Side-chain requirements for a nanobody against a Strongyloididae fatty-acid binding protein

An exposed, oily helix beside charged residues poses a mixed problem: a binder must cover hydrocarbon without leaving nearby polar groups buried and unpaired. Such a site was examined on a calycin-like cytosolic fatty-acid binding protein from Strongyloididae. All structures and outcomes here were in silico predictions, with binding judged from a modelled interface and never measured.

Target sequence: MVEEFAGEWIDSVFENMDEYLKEVGIGFLIRKLAKTIKDKCIMKIEGDKVTLITESTFKNHTISWVMNEKTLINTIDGRKHYSIFTYENGKMIENQFPYNKGDKISTITRHIENGKLVITMECNGVKAIATYTRA

Starting nanobody: QVQLVESGGGSVQAGGSLRLSCAASGYTDNNYVMAWFRQAPGKGDERVAVIFTSDGATNYADSVKGRFTISQDNAKNTVYLQMNSLKPEDTALYYCASGYVVRRPGSHVNWGQGTQVTVSS

Structure prediction before any mutation:
Amino acid sequence: MVEEFAGEWIDSVFENMDEYLKEVGIGFLIRKLAKTIKDKCIMKIEGDKVTLITESTFKNHTISWVMNEKTLINTIDGRKHYSIFTYENGKMIENQFPYNKGDKISTITRHIENGKLVITMECNGVKAIATYTRA
Amino acid sequence: QVQLVESGGGSVQAGGSLRLSCAASGYTDNNYVMAWFRQAPGKGDERVAVIFTSDGATNYADSVKGRFTISQDNAKNTVYLQMNSLKPEDTALYYCASGYVVRRPGSHVNWGQGTQVTVSS
Repeated sequence: MVEEFAGEWIDSVFENMDEYLKEVGIGFLIRKLAKTIKDKCIMKIEGDKVTLITESTFKNHTISWVMNEKTLINTIDGRKHYSIFTYENGKMIENQFPYNKGDKISTITRHIENGKLVITMECNGVKAIATYTRA
Repeated sequence: QVQLVESGGGSVQAGGSLRLSCAASGYTDNNYVMAWFRQAPGKGDERVAVIFTSDGATNYADSVKGRFTISQDNAKNTVYLQMNSLKPEDTALYYCASGYVVRRPGSHVNWGQGTQVTVSS
């Protein structure tokens, strides 16, 4: 159930994030700034509506979606895409669609593993992983 | 095509204020960032402040929070750094940088030449 993701997630650990951001097309200045980010995520769930709040040392950001409905997403780094979030087999899967023709998109998967939130991000075969501990 | 021109540096006594400016030209949309960095003698570069031009979001180094404010004037394509309650440890070469959030063919991070800030005790 998507409710398992609810709560506050802290102590982020990132793997291969710079290469993923580079593949997504994020410029060097933003990637330079991102290397020192510490963040937490707060996920609030009200029925099938999910709100994700990211609080970081560089920028705070909030997005909301309704599960299984196409939603326009504004990313923390200033990109836009459409997303449909689905849930199956313990995983919440974000399927992204381009806002403009040619925009790069990712598949983002979230699951709980050993009490930790694991986020897998993949664009054109380049994969990054973010891991959070429940507060 | 993108050019950055800095101004506003100088000497001031501790506790004083200075306002730095970074004028940008050549951007074709507002999906870029402007950042102030500083380099003190014997130290590496320190990110001082960042502004996202698309939504006005800002970020600061812990060492300057509450004393420095980054802002933008869209009519002048200019970013400012208001520096209050200056301390001798703020003495550095301050320079601005800019770049598109999403890379574009032929685009690069742009750097200003820098402006010296000297804070005497």

Residues were numbered sequentially along each chain, without an antibody numbering scheme. Each mutant was built from, and compared with, the reference, meaning the best nanobody up to that point.

V50T+A57V altered CDR2, where Val50 lay against target Leu33 and Ala57 against target Lys59. The mutant ranked worse and could not be placed reliably on the target. A hydroxyl beside leucine or added bulk at binder position 57 may have been responsible.

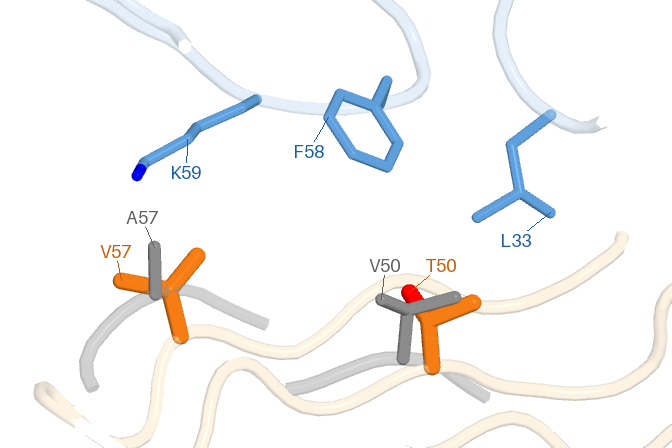
V50T+A57V near target Leu33, Phe58 and Lys59, with old side chains in gray, new ones in orange and target residues in blue. Dashes in these pictures mark polar contacts in a single prediction; some don't hold up in repeat predictions, and the text doesn't count them.

S98N replaced a CDR3 serine that only grazed target Leu29. Predicted binding was unchanged. The asparagine remained just as peripheral, and binder Arg47 lost contact with target Phe58 at no evident cost.

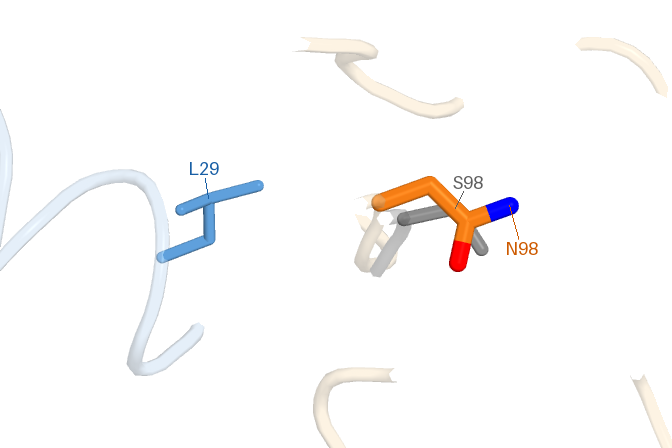
S98N beside target Leu29.

G99D added a side chain where CDR3 had made little contact with target Leu29. It was predicted to stabilize the complex and became the reference. Asp99 rested against target Gly27 and Leu29 and hydrogen-bonded to the backbone of Phe28 and Leu29, although binder Arg47 lost contact with target Phe58. The carboxylate probably capped the start of the helix, where backbone NH groups lack partners.

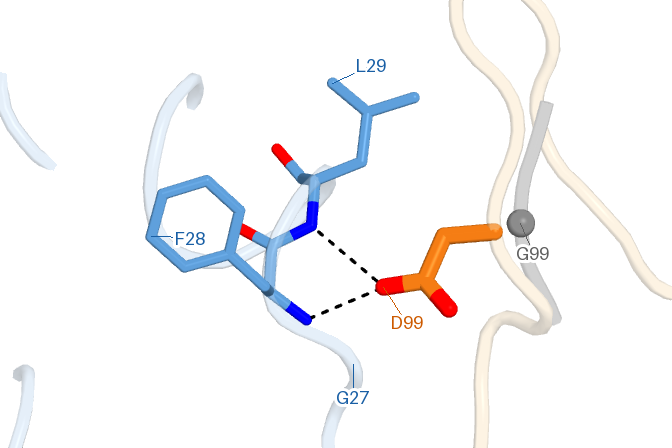
G99D with target Gly27, Phe28 and Leu29.

D55N neutralized the CDR2 aspartate that formed a salt bridge with target Lys59. The mutation was predicted to be strongly deleterious, and no dependable binding mode emerged. Because asparagine nearly matches aspartate in shape, the lost charge was the likely cause.

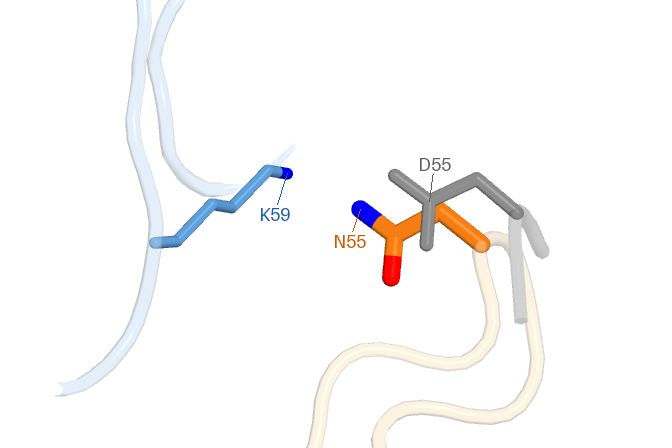
D55N beside target Lys59.

N59K lengthened a CDR2 residue that hydrogen-bonded to the backbone of target Thr57. The effect was predicted to be neutral. The lysine bonded instead to the target's Ser56 backbone and Asn60 and lay along Thr57 and Phe58, apparently an even trade.

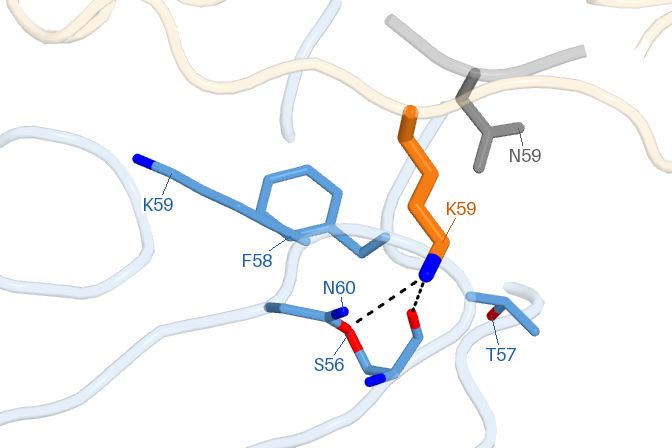
N59K with target Ser56, Thr57, Phe58, Lys59 and Asn60.

V33I+R103I changed a CDR1 valine touching target Leu29 and Ile30, and a CDR3 arginine bonded to the backbone of target Lys22 and Gly25. The mutant ranked about level with the reference. Ile33 kept the same partners, while Ile103 retained the main-chain bond to Gly25 and touched target Ile26. Losing the Lys22 bond may have been offset by removing a positive charge near target Arg31.

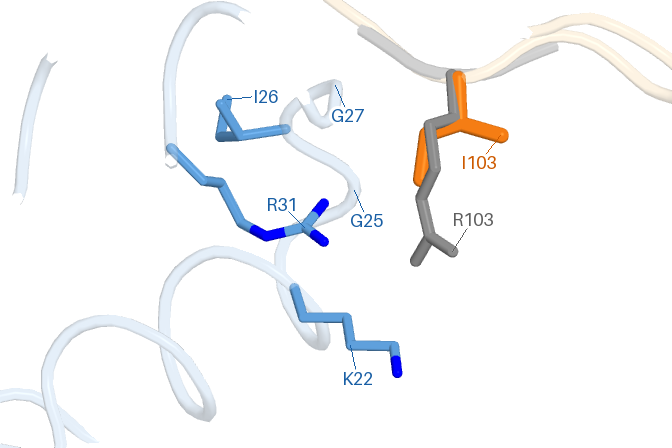
R103I with target Lys22, Gly25, Ile26, Gly27 and Arg31.

N31D+D55Y replaced CDR1 Asn31, which skimmed target Gly78, and Asp55, the partner of target Lys59. Predicted binding was greatly reduced, and the orientation was uncertain. Loss of the salt bridge could have sufficed, so the effect of N31D remained unknown.

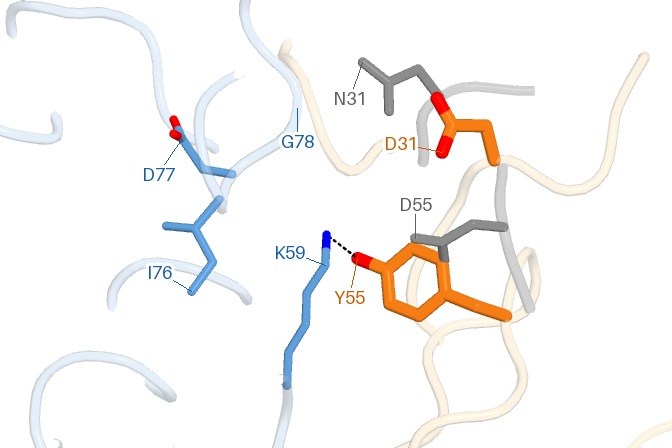
N31D+D55Y near target Lys59, Ile76, Asp77 and Gly78.

D55W put a large aromatic ring in place of the carboxylate facing target Lys59. It ranked worse and gave no trustworthy placement. An indole can pack against lysine, but apparently did not replace the ion pair.

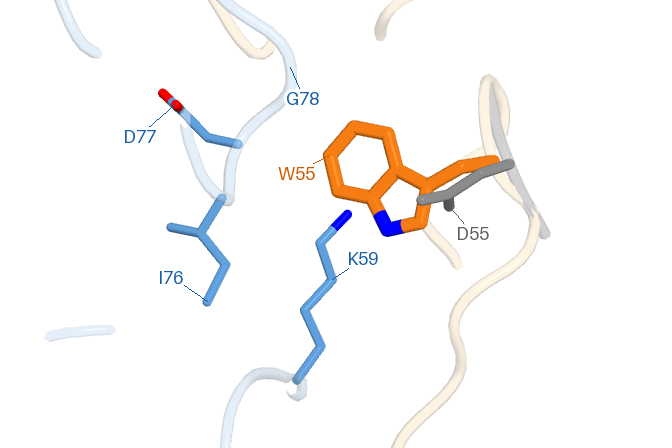
D55W laid onto the earlier design's pose, with target Lys59, Ile76, Asp77 and Gly78.

D55E+N59Q added a methylene to both Asp55, paired with target Lys59, and Asn59, bonded to the target's Thr57 backbone. The combination was predicted to destabilize the complex severely. Its geometry was unresolved, so displacement of the polar groups was only a possible explanation.

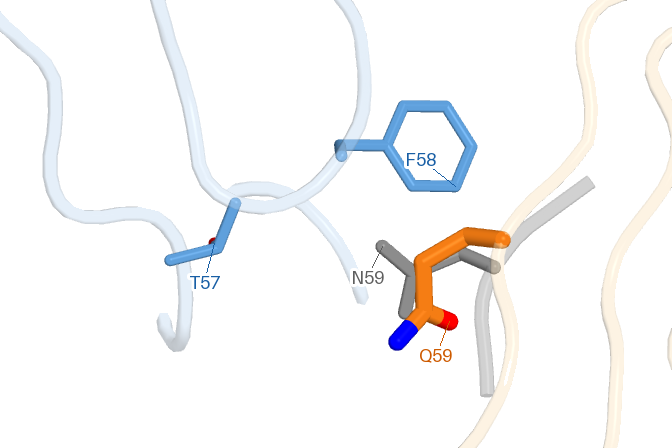
N59Q beside target Thr57 and Phe58.

F52Y+D55M added a hydroxyl to the CDR2 ring lying against target Ile30 and Phe58 and removed the charge opposite target Lys59. This mutant ranked far worse, without a credible docked structure. Methionine cannot form a salt bridge, which offered a reason but left the tyrosine's role open.

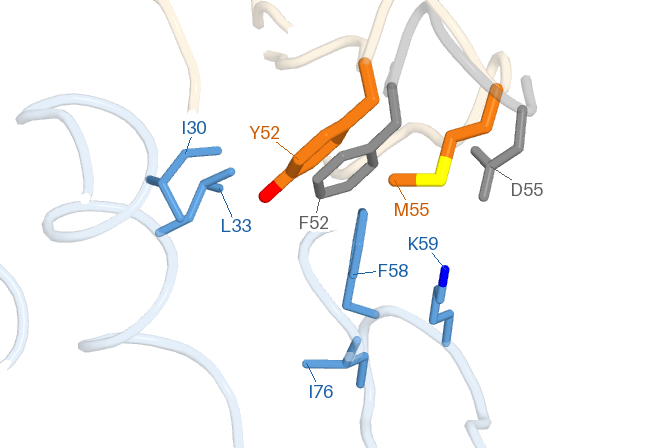
F52Y+D55M with target Ile30, Leu33, Phe58, Lys59 and Ile76.

D55E alone lengthened the acid paired with target Lys59. Predicted binding was reduced. Glu55 kept the salt bridge and also leaned on the lysine, but binder Ala97 lost contact with target Leu29, suggesting that reach mattered as well as charge. The larger penalty for D55E+N59Q implied an additional cost from glutamine in that background.

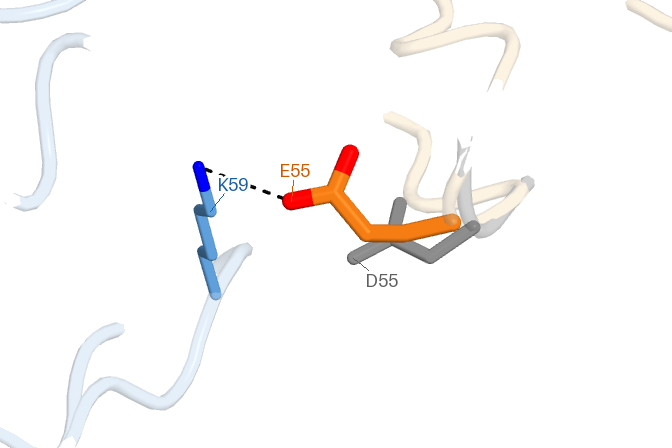
D55E beside target Lys59, with the old binder laid onto the new pose.

V109I enlarged a CDR3 valine in contact with target Phe28. It was predicted to be beneficial and was carried forward. Ile109 reached target Leu29 and Lys32 as well, so the extra carbon probably covered the helix more completely. Binder Asn59 also gained contacts with target Ser56 and Thr57, and binder Arg103 with Phe28.

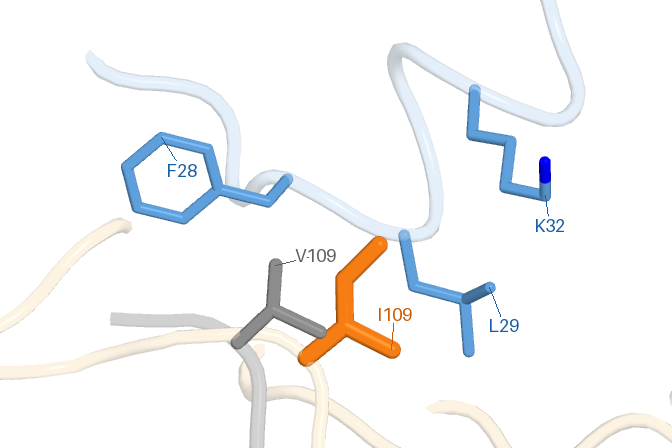
V109I with target Phe28, Leu29 and Lys32.

S98Y+D99I replaced Ser98, at the fringe of target Leu29, and Asp99, bonded to the backbone of target Phe28 and Leu29. Predicted binding was sharply reduced, and the binder's position became unreliable. Isoleucine could not maintain the proposed helix cap, although crowding by tyrosine may also have contributed.

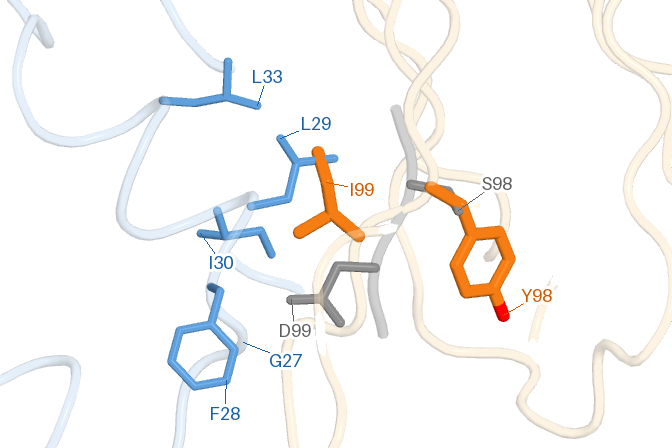
S98Y+D99I laid onto the earlier design's pose, with target Gly27, Phe28, Leu29, Ile30 and Leu33.

S98P+R103V changed the same serine near target Leu29, together with Arg103, which contacted target Lys22, Gly25 and Phe28. The pair was predicted to be highly deleterious. Pro98 had no consistent partner, Val103 kept only the main-chain bond to Gly25, and binder Phe37, Arg47 and Val50 lost contacts with target Lys32, Thr57 and Leu33, respectively. Since an earlier mutant tolerated isoleucine at position 103, distortion of the loop by proline was plausible but unproven.

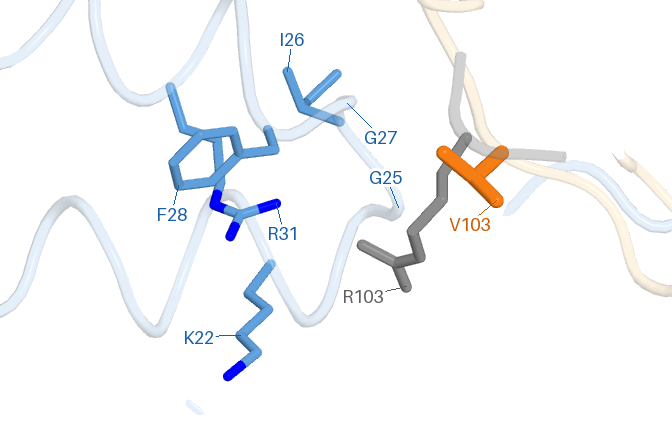
R103V with target Lys22, Gly25, Ile26, Gly27, Phe28 and Arg31.

F52L+T53I replaced Phe52, then touching target Phe58 and Lys59, and Thr53, which had no persistent target contact. The mutant ranked better and became the reference. Leu52 touched Phe58, while Ile53 stayed out of contact. Binder Ala57 gained target Phe58, and binder Asn59 gained target Leu33, as Asn59 and Arg47 gave up contacts on the target's Ser56–Thr57 stretch. CDR2 may have settled better onto the nonpolar surface, but neither mutation could be credited alone.

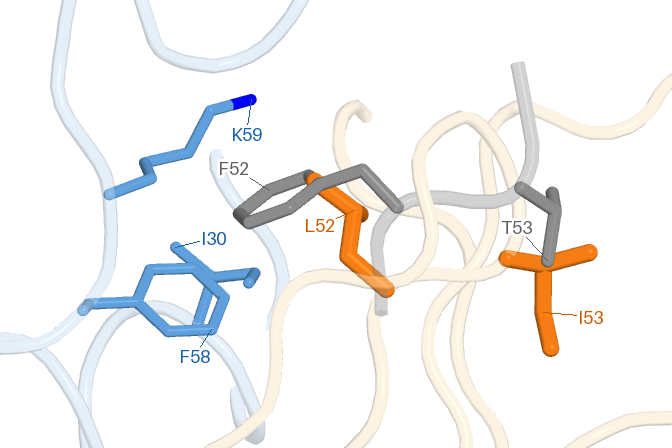
F52L+T53I near target Ile30, Phe58 and Lys59.

I109L moved the branch point of the side chain covering target Phe28 and Leu29. Predicted binding was essentially unchanged, and isoleucine was retained. Leucine touched the same residues, suggesting that size mattered more than branching.

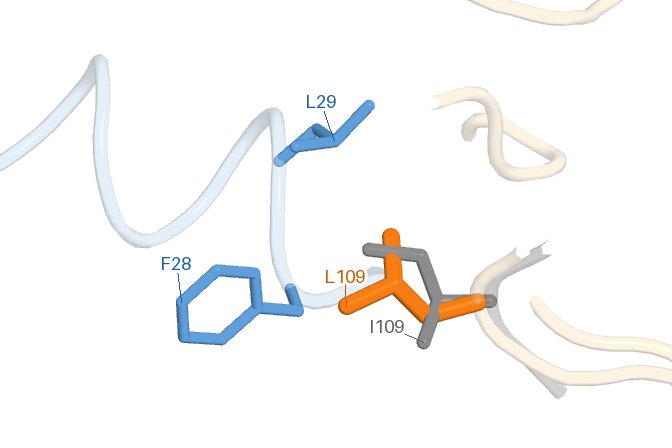
I109L with target Phe28 and Leu29.

A57S+S98A added a hydroxyl to Ala57, which contacted target Phe58 and Lys59, and removed one from Ser98, at the edge of target Leu29. Predicted binding was improved, and both mutations were kept. Ser57 touched Phe58, Ala98 remained peripheral, and binder Asp99 recovered a hydrogen bond to the Leu29 backbone. A better-seated cap was possible, but the mutated residues' own contacts did not explain the gain.

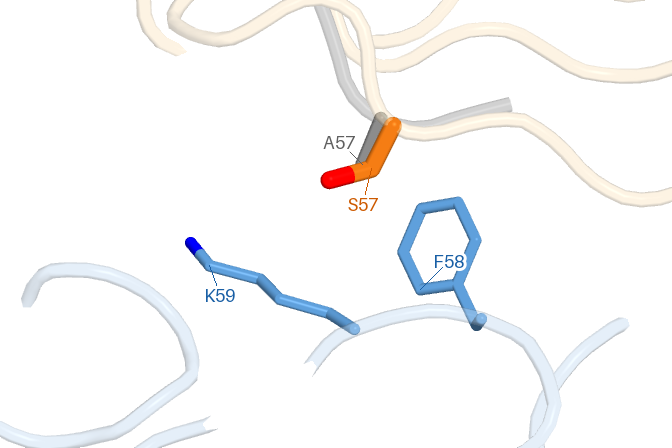
A57S beside target Phe58 and Lys59.

S57L+I109F enlarged Ser57, against target Phe58, and Ile109, against target Phe28 and Leu29. The mutant was predicted to destabilize the complex markedly. Leu57 touched target Lys59 instead, while Phe109 kept the same partners. Binder Val50 and Asn59 gained contact with Phe58, but Asn59 lost target Leu33 and binder Arg47 lost its hydrogen bond to target Thr36. Excess bulk at either position may have shifted the binder.

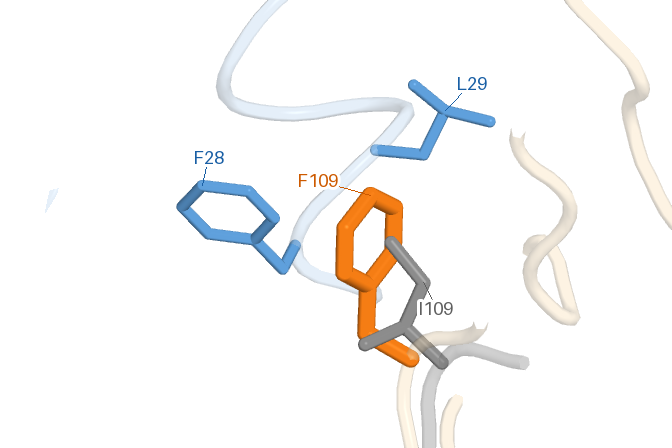
I109F with target Phe28 and Leu29.

The best design overall combined F52L+T53I+A57S+S98A+G99D+V109I. It ranked far better than the starting nanobody, and its interface was predicted with confidence.

Final nanobody: QVQLVESGGGSVQAGGSLRLSCAASGYTDNNYVMAWFRQAPGKGDERVAVILISDGSTNYADSVKGRFTISQDNAKNTVYLQMNSLKPEDTALYYCAADYVVRRPGSHINWGQGTQVTVSS

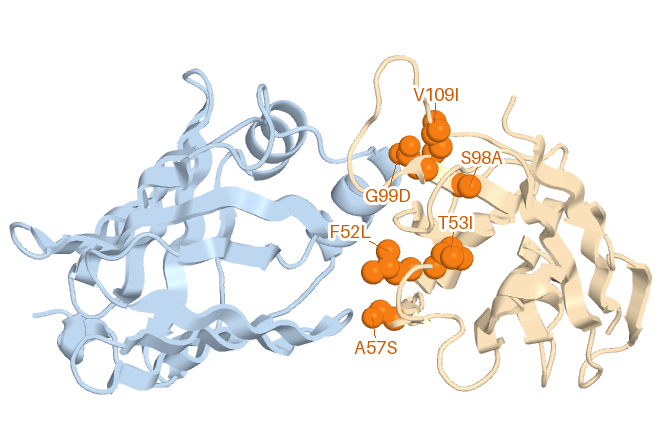
The final complex, with the target in pale blue, the binder in pale orange and side chains that differ from the start as orange spheres.

The predictions favored nonpolar coverage of the target helix, flanked by precisely placed acids. Binder Val33, Ala35, Phe37, Val50, Ala97, Val101 and Ile109 together covered target Phe28, Leu29, Ile30 and Leu33, with isoleucine or leucine preferred over valine at position 109. Binder Asp99 met the exposed backbone of Phe28 and Leu29, and binder Asp55 paired with target Lys59, where even glutamate ranked worse. Leu52 and a small residue at binder position 57 suited target Phe58. Binder Val101 and Arg103 bonded to target Gly27 and Gly25 through the main chain, and the side chains at binder positions 59 and 103 allowed some variation. The predictions argued most clearly against replacing Asp55. They also disfavored, on evidence from double mutants only, removing Asp99, placing proline or tyrosine at 98, valine or leucine at 57, or phenylalanine at 109.